# Substitutions in an antibody Fv against L-rhamnose mutarotase

An aspartate stood out at this site on L-rhamnose mutarotase. It sat beside a proline in a long loop, with several of the starting antibody's heavy-chain side chains gathered around it.

Target sequence: MIRKAFVMQVNPDAHEEYQRRHNHIWPELEAVLKAHGAHHYAIYLDKERHLLFATVEIESEARWEAVASTEVCQRWWKYMREVMPSNPDNSPLSAELKEVFYLA

Starting Fv: VH: EVKLVESGGGLVKPGGSLKLSCAASGFTISSYDMSWVRQTPEKRLEWVVSIFKNGVINYLDSVKGRFTVSRDNARNILYLQMTSLRSEDTAMYFCARESKDKYITYYYMDVWGAGTSVTVSS VL: DVLMTQTPLSLPVSLGDQASISCRSSQTIVEFLGYYPFDWFLQKPGQSPKLLIYKGSSRFSGVPDRFSGSGSGTDFTLKISRVEAEDLGVYYCFQSYYVPRTFGGGTKLEIK

This is the structural model for those sequences.
Amino acid sequence: MIRKAFVMQVNPDAHEEYQRRHNHIWPELEAVLKAHGAHHYAIYLDKERHLLFATVEIESEARWEAVASTEVCQRWWKYMREVMPSNPDNSPLSAELKEVFYLA
Amino acid sequence: EVKLVESGGGLVKPGGSLKLSCAASGFTISSYDMSWVRQTPEKRLEWVVSIFKNGVINYLDSVKGRFTVSRDNARNILYLQMTSLRSEDTAMYFCARESKDKYITYYYMDVWGAGTSVTVSS
Amino acid sequence: DVLMTQTPLSLPVSLGDQASISCRSSQTIVEFLGYYPFDWFLQKPGQSPKLLIYKGSSRFSGVPDRFSGSGSGTDFTLKISRVEAEDLGVYYCFQSYYVPRTFGGGTKLEIK
């Protein structure tokens, strides 16, 4: 398992809407993430800075990257663009974080 | 050396069609996001379309439905099929490679071709 | 669509002078981790545009350190600390925060 962490941003006025959309994540998106080997996917909000900190465990980099080519992920990104800074392909602006400590 | 060479421009009447080509060398076109940008006779730059390696395509609204971007990965060529051309489509058309930043997921046009000229006139 | 307004339209300078070019967006370009989805290009006569500054203030590979980008929100500035002859051409700002991505109208840098 590979551990990944990354930071994204949510619009200052969209914290509750961001959470609401994830509370009942699309079943099709959940299925795609699991089928591509994603586990223990968690997103934490820093309300003061409007930052989202995500952690996920993945089975392979290639399968994780392939999620971006799925129709459901692209539809989810377009939907989520309304509440967060995003790239021209609708993917979230993000930065990958380096792991500096892990305790099993 | 990374290089982009456009071709296929010309003079066409309103309502006509042209297919532009952008031949890439020094990199594999399927590994990068690509864009078309045009420059009007007034020297205004206008983003036209981006095609991302994940399959997303975004068009400028005024060309949506008339222009189609595509790739030929075997020949390493990006295409822009233009139909229902209008006088306001008259421009120099550039293709550009989009690179992603090392740190954040930010796309920027790092390599441009020399352009190919399209004139739409009666 | 986001309008990108550059001033001045034409900027005559002497070699060795400092030059400053302003770009104002009609909507806020939101910062992400100290960076902006905002670039500067230079188009020399007879050439295609070339990237100078990306992410608001980062110099692209091979760009001299006399070029600097700054700004936030709606106001962005490109500065050239000592203008050289090879700096002549038209400068364009460009935003990628909103779709459609949009360019400014250009600023022509010229000698005398």

All structures and binding outcomes here were predicted by computer, not measured. The prefixes H: and L: mark the binder's heavy and light chains, each numbered sequentially, and unprefixed residues belong to the target.

Initially, CDR-H2 met Pro88, Asp89 and the helical residues Ala68 and Gln74. CDR-H3 followed the loop from Asn87 to Ala95, CDR-L3 reached Arg81, Pro85 and Pro88, and CDR-L1 spanned the loop and the strand carrying Gln9.

## Variant 1: H:Gly55Tyr, H:Tyr103Arg, L:Leu33Ser

This variant was a far poorer predicted binder than the start. In CDR-H2, H:Tyr55 rested on Ser69, where glycine had grazed Gln74. In CDR-H3, H:Arg103 traded Ala95 packing for a backbone hydrogen bond with Glu96. In CDR-L1, L:Ser33 lost leucine's faint contacts with Val7, Gln9 and Leu51. The bond from L:Tyr97 to Arg81 also disappeared, leaving several possible causes.

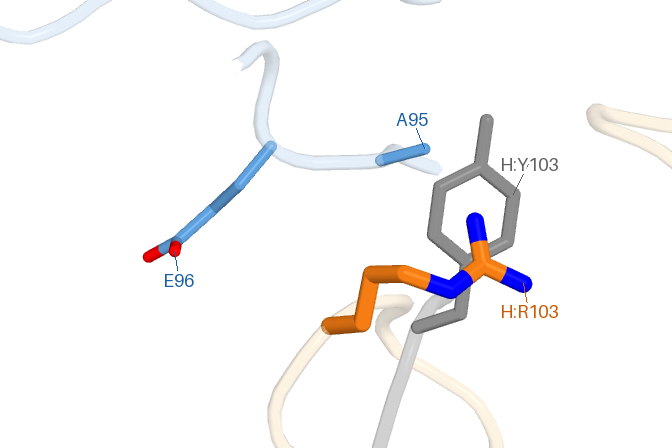
H:Tyr103Arg near Ala95 and Glu96, with the old side chain gray, the new one orange and target residues blue. Throughout, dashed lines are the polar contacts of just the one model drawn; some don't hold up in repeat predictions, and the text doesn't count them.

## Variant 2: H:Phe52Arg, L:Tyr97Ile, L:Val99Tyr

These substitutions were predicted to be harmful together. In CDR-H2, H:Arg52 replaced aromatic packing against Pro88 and Asp89 with a salt bridge to Asp89, while H:Asn54 lost its contacts. In CDR-L3, L:Ile97 shifted from Pro85 to Ser86 and Leu93, and L:Tyr99 only brushed Pro88, which valine had covered. Uncovering that proline may have contributed.

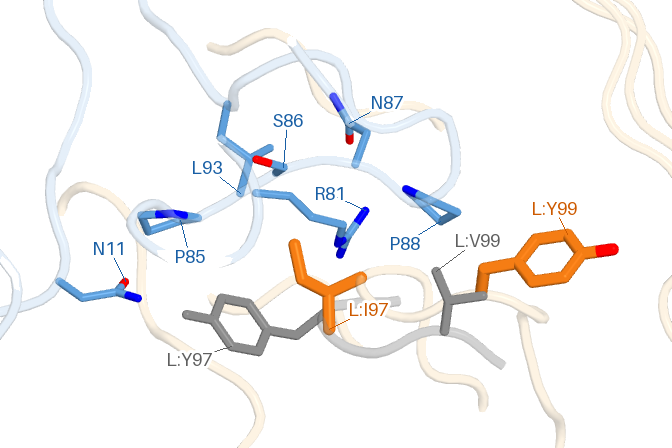
L:Tyr97Ile and L:Val99Tyr near Pro85, Ser86, Pro88 and Leu93.

## Variant 3: L:Phe32Asp, L:Leu33Phe

Moving the aromatic ring along CDR-L1 gave a poorer predicted binder. L:Phe32 had lain against Met8, Gln9, Leu93 and Ser94, whereas aspartate kept only Leu93. L:Phe33 packed broadly across strand and loop, but perhaps could not offset placing a charge against nonpolar surface.

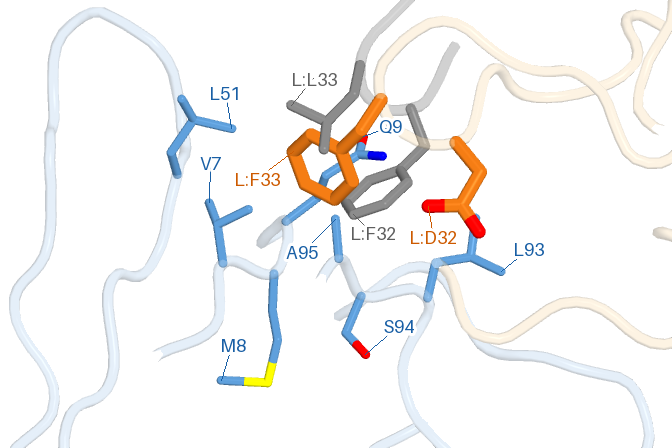
L:Phe32Asp and L:Leu33Phe among Val7, Met8, Gln9, Leu93 and Ser94.

## Variant 4: H:Asn54Ala, H:Tyr107Trp, L:Tyr97Asn

The combination was predicted to be harmful. Both H:Ala54 and, in CDR-H3, H:Trp107 lost their predecessors' hydrogen bonds to Asp89, although alanine's backbone gained one to Ser69. L:Asn97 held Arg81 but released Pro85. Crowding a carboxylate while removing its partners was plausibly costly.

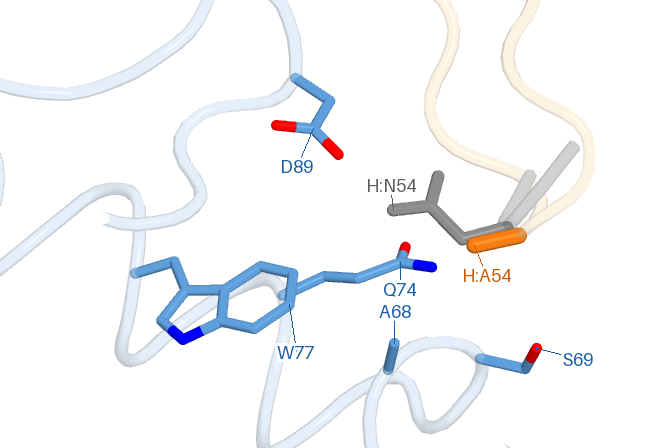
H:Asn54Ala beside Ala68, Ser69, Gln74 and Asp89.

## Variant 5: L:Tyr97Gln

This CDR-L3 substitution was predicted to be helpful, and the variant replaced the start as the incumbent. Glutamine kept the backbone hydrogen bond to Arg81 but gave up Pro85. Elsewhere, L:Phe32 gained Val7 and Ala95, while H:Tyr103 left Ala95. The same L:Phe32 gains had appeared in poorer variants, so the contacts offered no clear explanation.

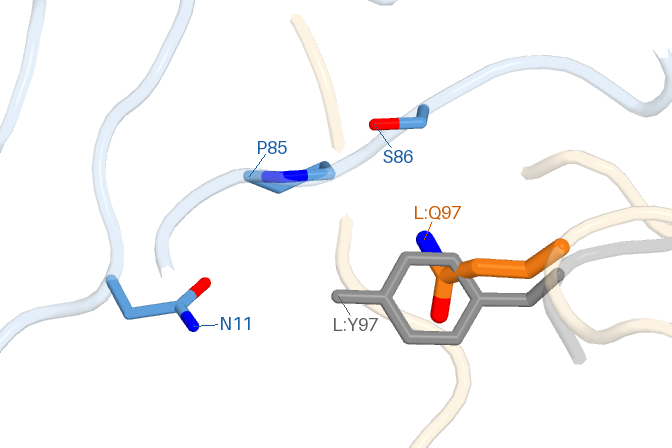
L:Tyr97Gln near Asn11, Pro85 and Ser86.

## Variant 6: H:Thr105Ser

Removing this CDR-H3 methyl group was predicted to be harmless, with no clear gain, so the incumbent stayed. Serine preserved threonine's hydrogen bonds to Asn87 and Ser94, though not to the Pro92 backbone. The methyl appeared dispensable.

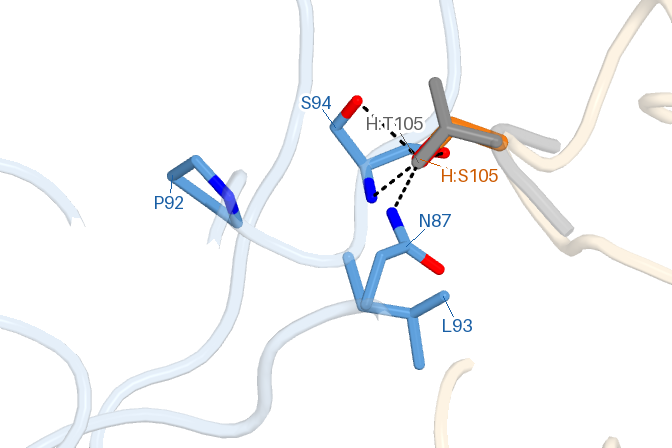
H:Thr105Ser beside Asn87, Pro92, Leu93 and Ser94.

## Variant 7: H:Thr105Ser, L:Ser96Asn, L:Gln97Tyr

A better predicted binder resulted, and all three substitutions were carried forward. H:Ser105 bonded to Asn87, Pro92 and Ser94, much as threonine had. In CDR-L3, L:Asn96 remained marginal to Pro88, while the restored L:Tyr97 lay against Pro85 and Ser86. L:Val30 gained Pro85, L:Val99 gained Pro88, and the L:Leu33 backbone bonded to Gln9, although H:Tyr107 lost its Asp89 bond. The light chain may have seated better, but no single substitution could be credited.

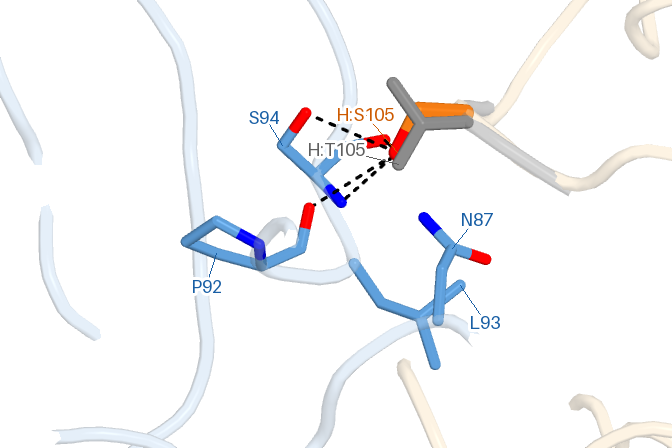
H:Thr105Ser with Asn87, Pro92 and Ser94.

## Variant 8: H:Val56Gln, L:Val30Thr, L:Tyr97Arg

Against the new incumbent, this set was predicted to be very harmful. In CDR-H2, H:Gln56 retained valine's packing and added a bond to the Asp89 backbone. However, both L:Thr30 in CDR-L1 and L:Arg97 abandoned Pro85, and the arginine approached Arg81. Lost packing and charge repulsion were plausible causes.

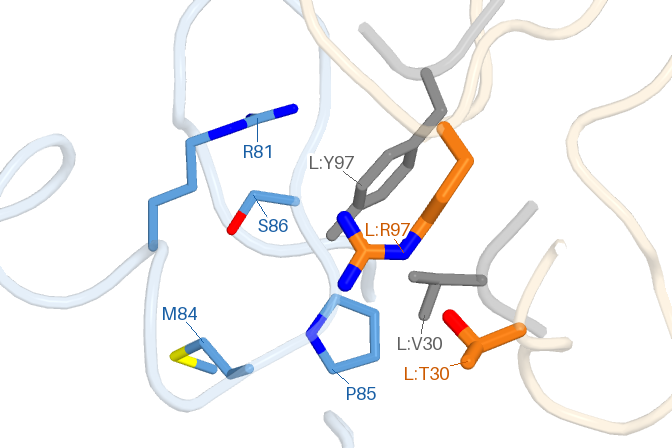
L:Tyr97Arg and L:Val30Thr near Arg81, Pro85 and Ser86.

## Variant 9: H:Phe52Arg, H:Asn54Met

This CDR-H2 pair was predicted to be neutral and was not kept. H:Arg52 again exchanged packing for an Asp89 salt bridge. H:Met54 lost asparagine's bonds to Gln74 and Asp89 and merely skimmed Glu65, Ala66 and Ser69. The bridge may have balanced those losses.

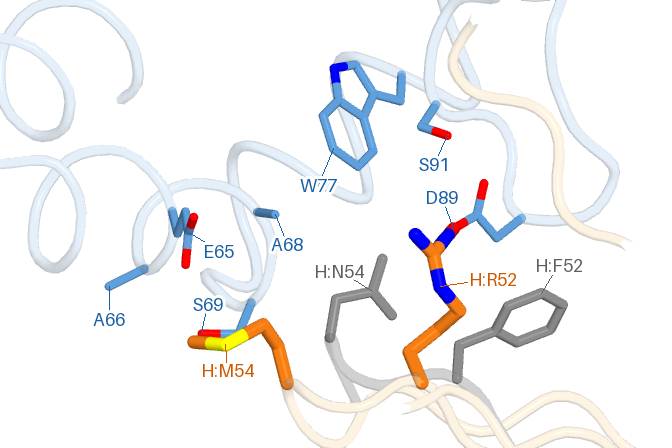
H:Phe52Arg and H:Asn54Met near Glu65, Ala66, Ser69 and Asp89.

## Variant 10: L:Ile29Leu

The swap was predicted to be harmless but did not displace the incumbent. Neither isomer made lasting contact with the target from this CDR-L1 position.

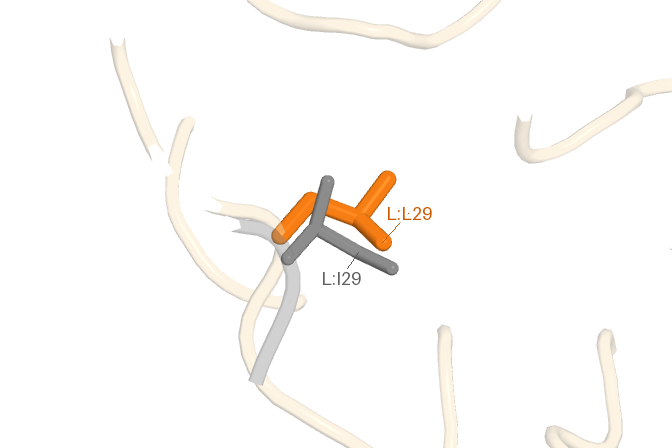
L:Ile29Leu, with no target residue near enough to draw.

## Variant 11: L:Val30Pro, L:Phe38Leu

Predicted binding was essentially unchanged, and the incumbent stood. L:Pro30 lost valine's contact with Pro85, while position L:38, also in CDR-L1, had no stable target contact with either side chain. The valine's packing therefore seemed optional.

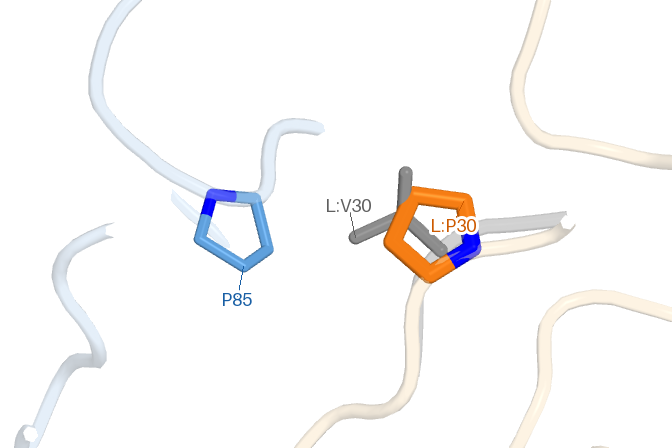
L:Val30Pro near Pro85.

## Variant 12: L:Phe32Tyr

One added hydroxyl made a far poorer predicted binder. Tyrosine kept phenylalanine's packing and added hydrogen bonds to the backbones of Val7, Leu93, Ser94 and Ala95, so the contacts alone did not explain the drop. Possibly the snug space between strand and loop accepted a hydroxyl only with strain or a cost in shedding water.

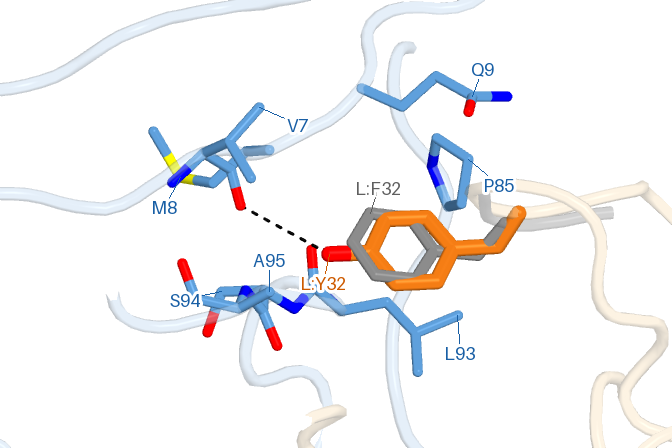
L:Phe32Tyr among Val7, Met8, Gln9, Leu93, Ser94 and Ala95.

## Variant 13: H:Asn54Asp, L:Leu33Gly

Together these were predicted to be strongly harmful. H:Asp54 kept Ala68 and Gln74 but faced Asp89 with a like charge instead of a hydrogen bond. L:Gly33 lost the backbone bond to Gln9, perhaps because glycine loosened CDR-L1. This variant alone could not separate the two effects.

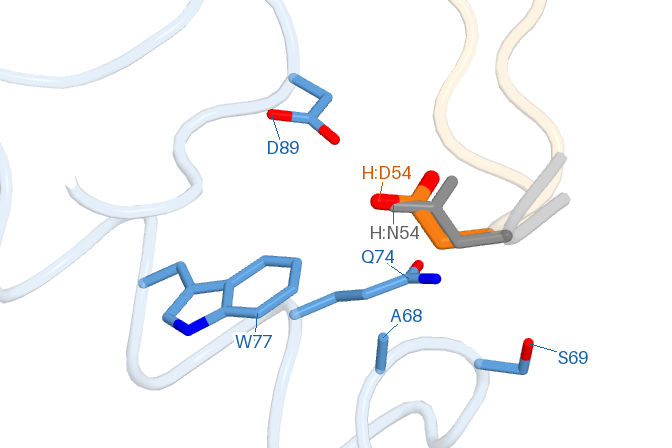
H:Asn54Asp beside Ala68, Gln74 and Asp89.

## Variant 14: H:Ser105Tyr, L:Tyr97Asp

The pair yielded a much poorer predicted binder. H:Tyr105 kept its backbone bonds and reached Glu96, but lost serine's side-chain bonds to Pro92 and Ser94. L:Asp97 held Arg81 through its backbone while surrendering Pro85 and Ser86. Either loss could have loosened the modelled grip on the loop.

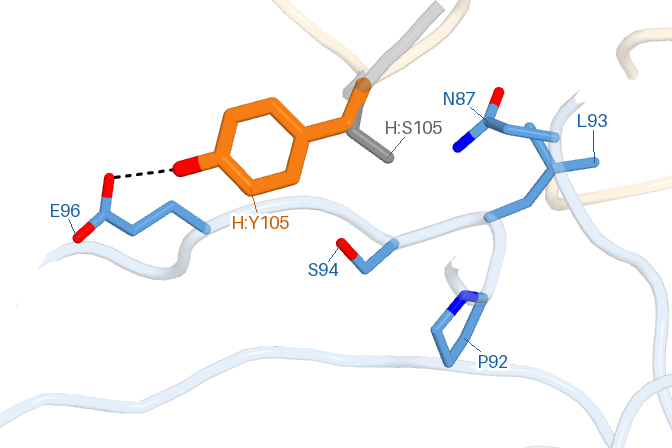
H:Ser105Tyr near Asn87, Pro92, Ser94 and Glu96.

## Variant 15: H:Asp33His, H:Asn54Asp

These substitutions were predicted to be helpful, and both entered the incumbent. In CDR-H1, H:His33 lightly touched Asp89, where aspartate had made no lasting contact. H:Asp54 again kept Ala68 and Gln74 and traded its Asp89 bond for a like-charge approach. Removing one acid may have made room electrostatically for another. Alternatively, H:Asp54 was tolerable all along and glycine had driven the loss in variant 13.

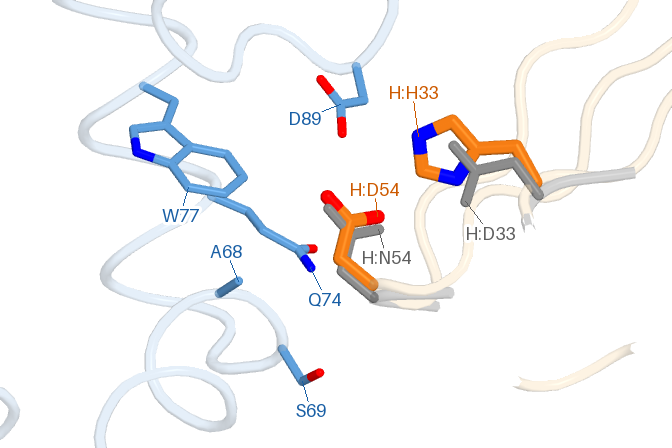
H:Asp33His and H:Asn54Asp with Ala68, Gln74 and Asp89.

## Variant 16: L:Leu33Tyr, L:Tyr97His, L:Arg101Tyr

This trio was predicted to be very harmful. L:Tyr33 leaned on Val7 and Ala95, but both it and L:Glu31 lost their backbone bonds to Gln9. L:His97 lost the Arg81 bond and tyrosine's packing. In CDR-L3, L:Tyr101 covered Pro88 as arginine had, so the missing backbone anchors seemed likelier causes.

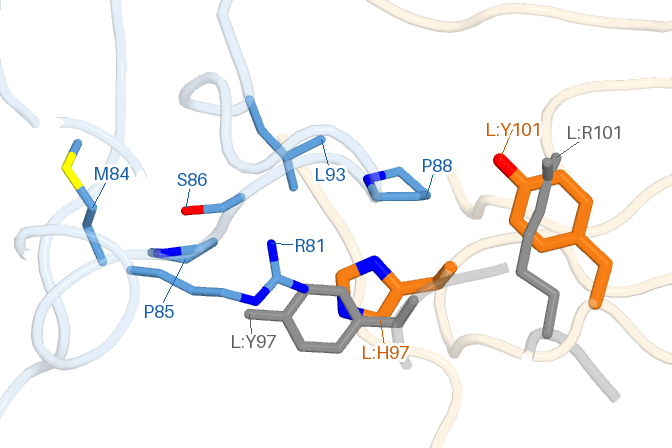
L:Tyr97His and L:Arg101Tyr near Arg81, Pro85, Ser86 and Pro88.

## Variant 17: H:His33Ile, H:Asp54Leu, H:Tyr106Asp

The result was a far poorer predicted binder. H:Ile33 lost the faint Asp89 contact, while H:Leu54 kept Ala68 and Gln74 and added Trp77. In CDR-H3, H:Asp106 scarcely reached Leu93, against which tyrosine had rested. Replacing that ring with a charge may have outweighed the new packing.

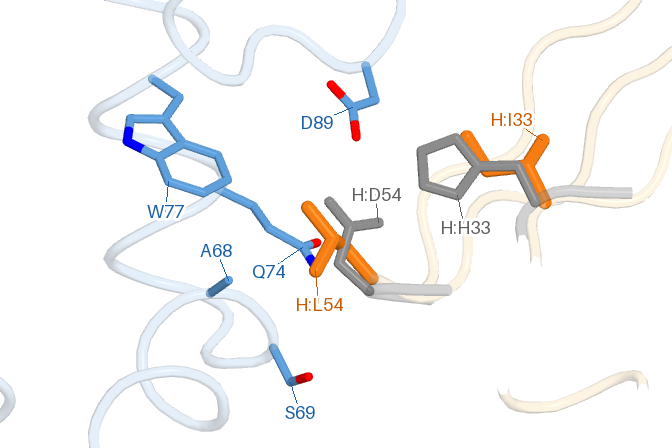
H:His33Ile and H:Asp54Leu near Ala68, Gln74, Trp77 and Asp89.

## The design with H:Asp33His, H:Asn54Asp, H:Thr105Ser and L:Ser96Asn

Variant 15 was the best overall, a far better predicted binder than the start, with a confidently modelled interface.

Final Fv: VH: EVKLVESGGGLVKPGGSLKLSCAASGFTISSYHMSWVRQTPEKRLEWVVSIFKDGVINYLDSVKGRFTVSRDNARNILYLQMTSLRSEDTAMYFCARESKDKYISYYYMDVWGAGTSVTVSS VL: DVLMTQTPLSLPVSLGDQASISCRSSQTIVEFLGYYPFDWFLQKPGQSPKLLIYKGSSRFSGVPDRFSGSGSGTDFTLKISRVEAEDLGVYYCFQNYYVPRTFGGGTKLEIK

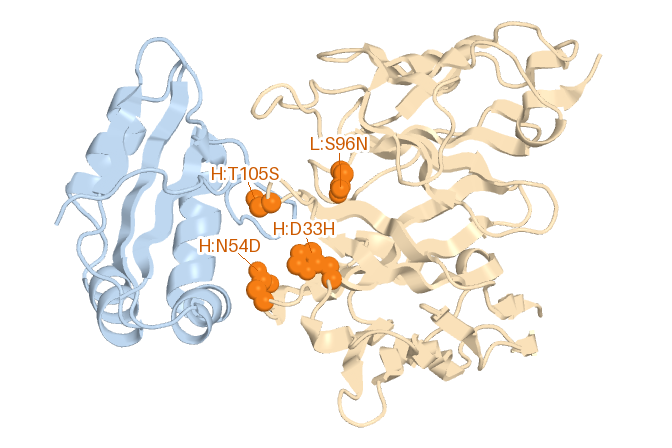
The final complex, with the target pale blue, the binder pale orange and side chains differing from the start as orange spheres.

## What the target wanted

The predictions favored nonpolar packing alongside backbone hydrogen bonds. The clearest preference was for phenylalanine at L:32, between Met8 and Leu93, where even tyrosine was strongly disfavored. Beside it, the L:Glu31 and L:Leu33 backbones held Gln9. Every variant replacing that leucine fared worse, though none changed it alone.

Along the target loop, the predictions favored a small hydroxyl side chain at H:105 for Pro92 and Ser94. The best design also kept H:Tyr106 on Leu93 and surrounded Pro88 with H:Phe52, L:Val99 and L:Arg101. At L:97, glutamine or tyrosine served, depending on context, with the backbone bonded to Arg81. Near Asp89, aspartate at H:54 was favored in company with histidine at H:33.

The changes to avoid, inferred from combined substitutions, were charges at L:32, L:97 or H:106 and bulk at H:105. Extra hydrogen bonds or a salt bridge did not by themselves ensure a better predicted binder.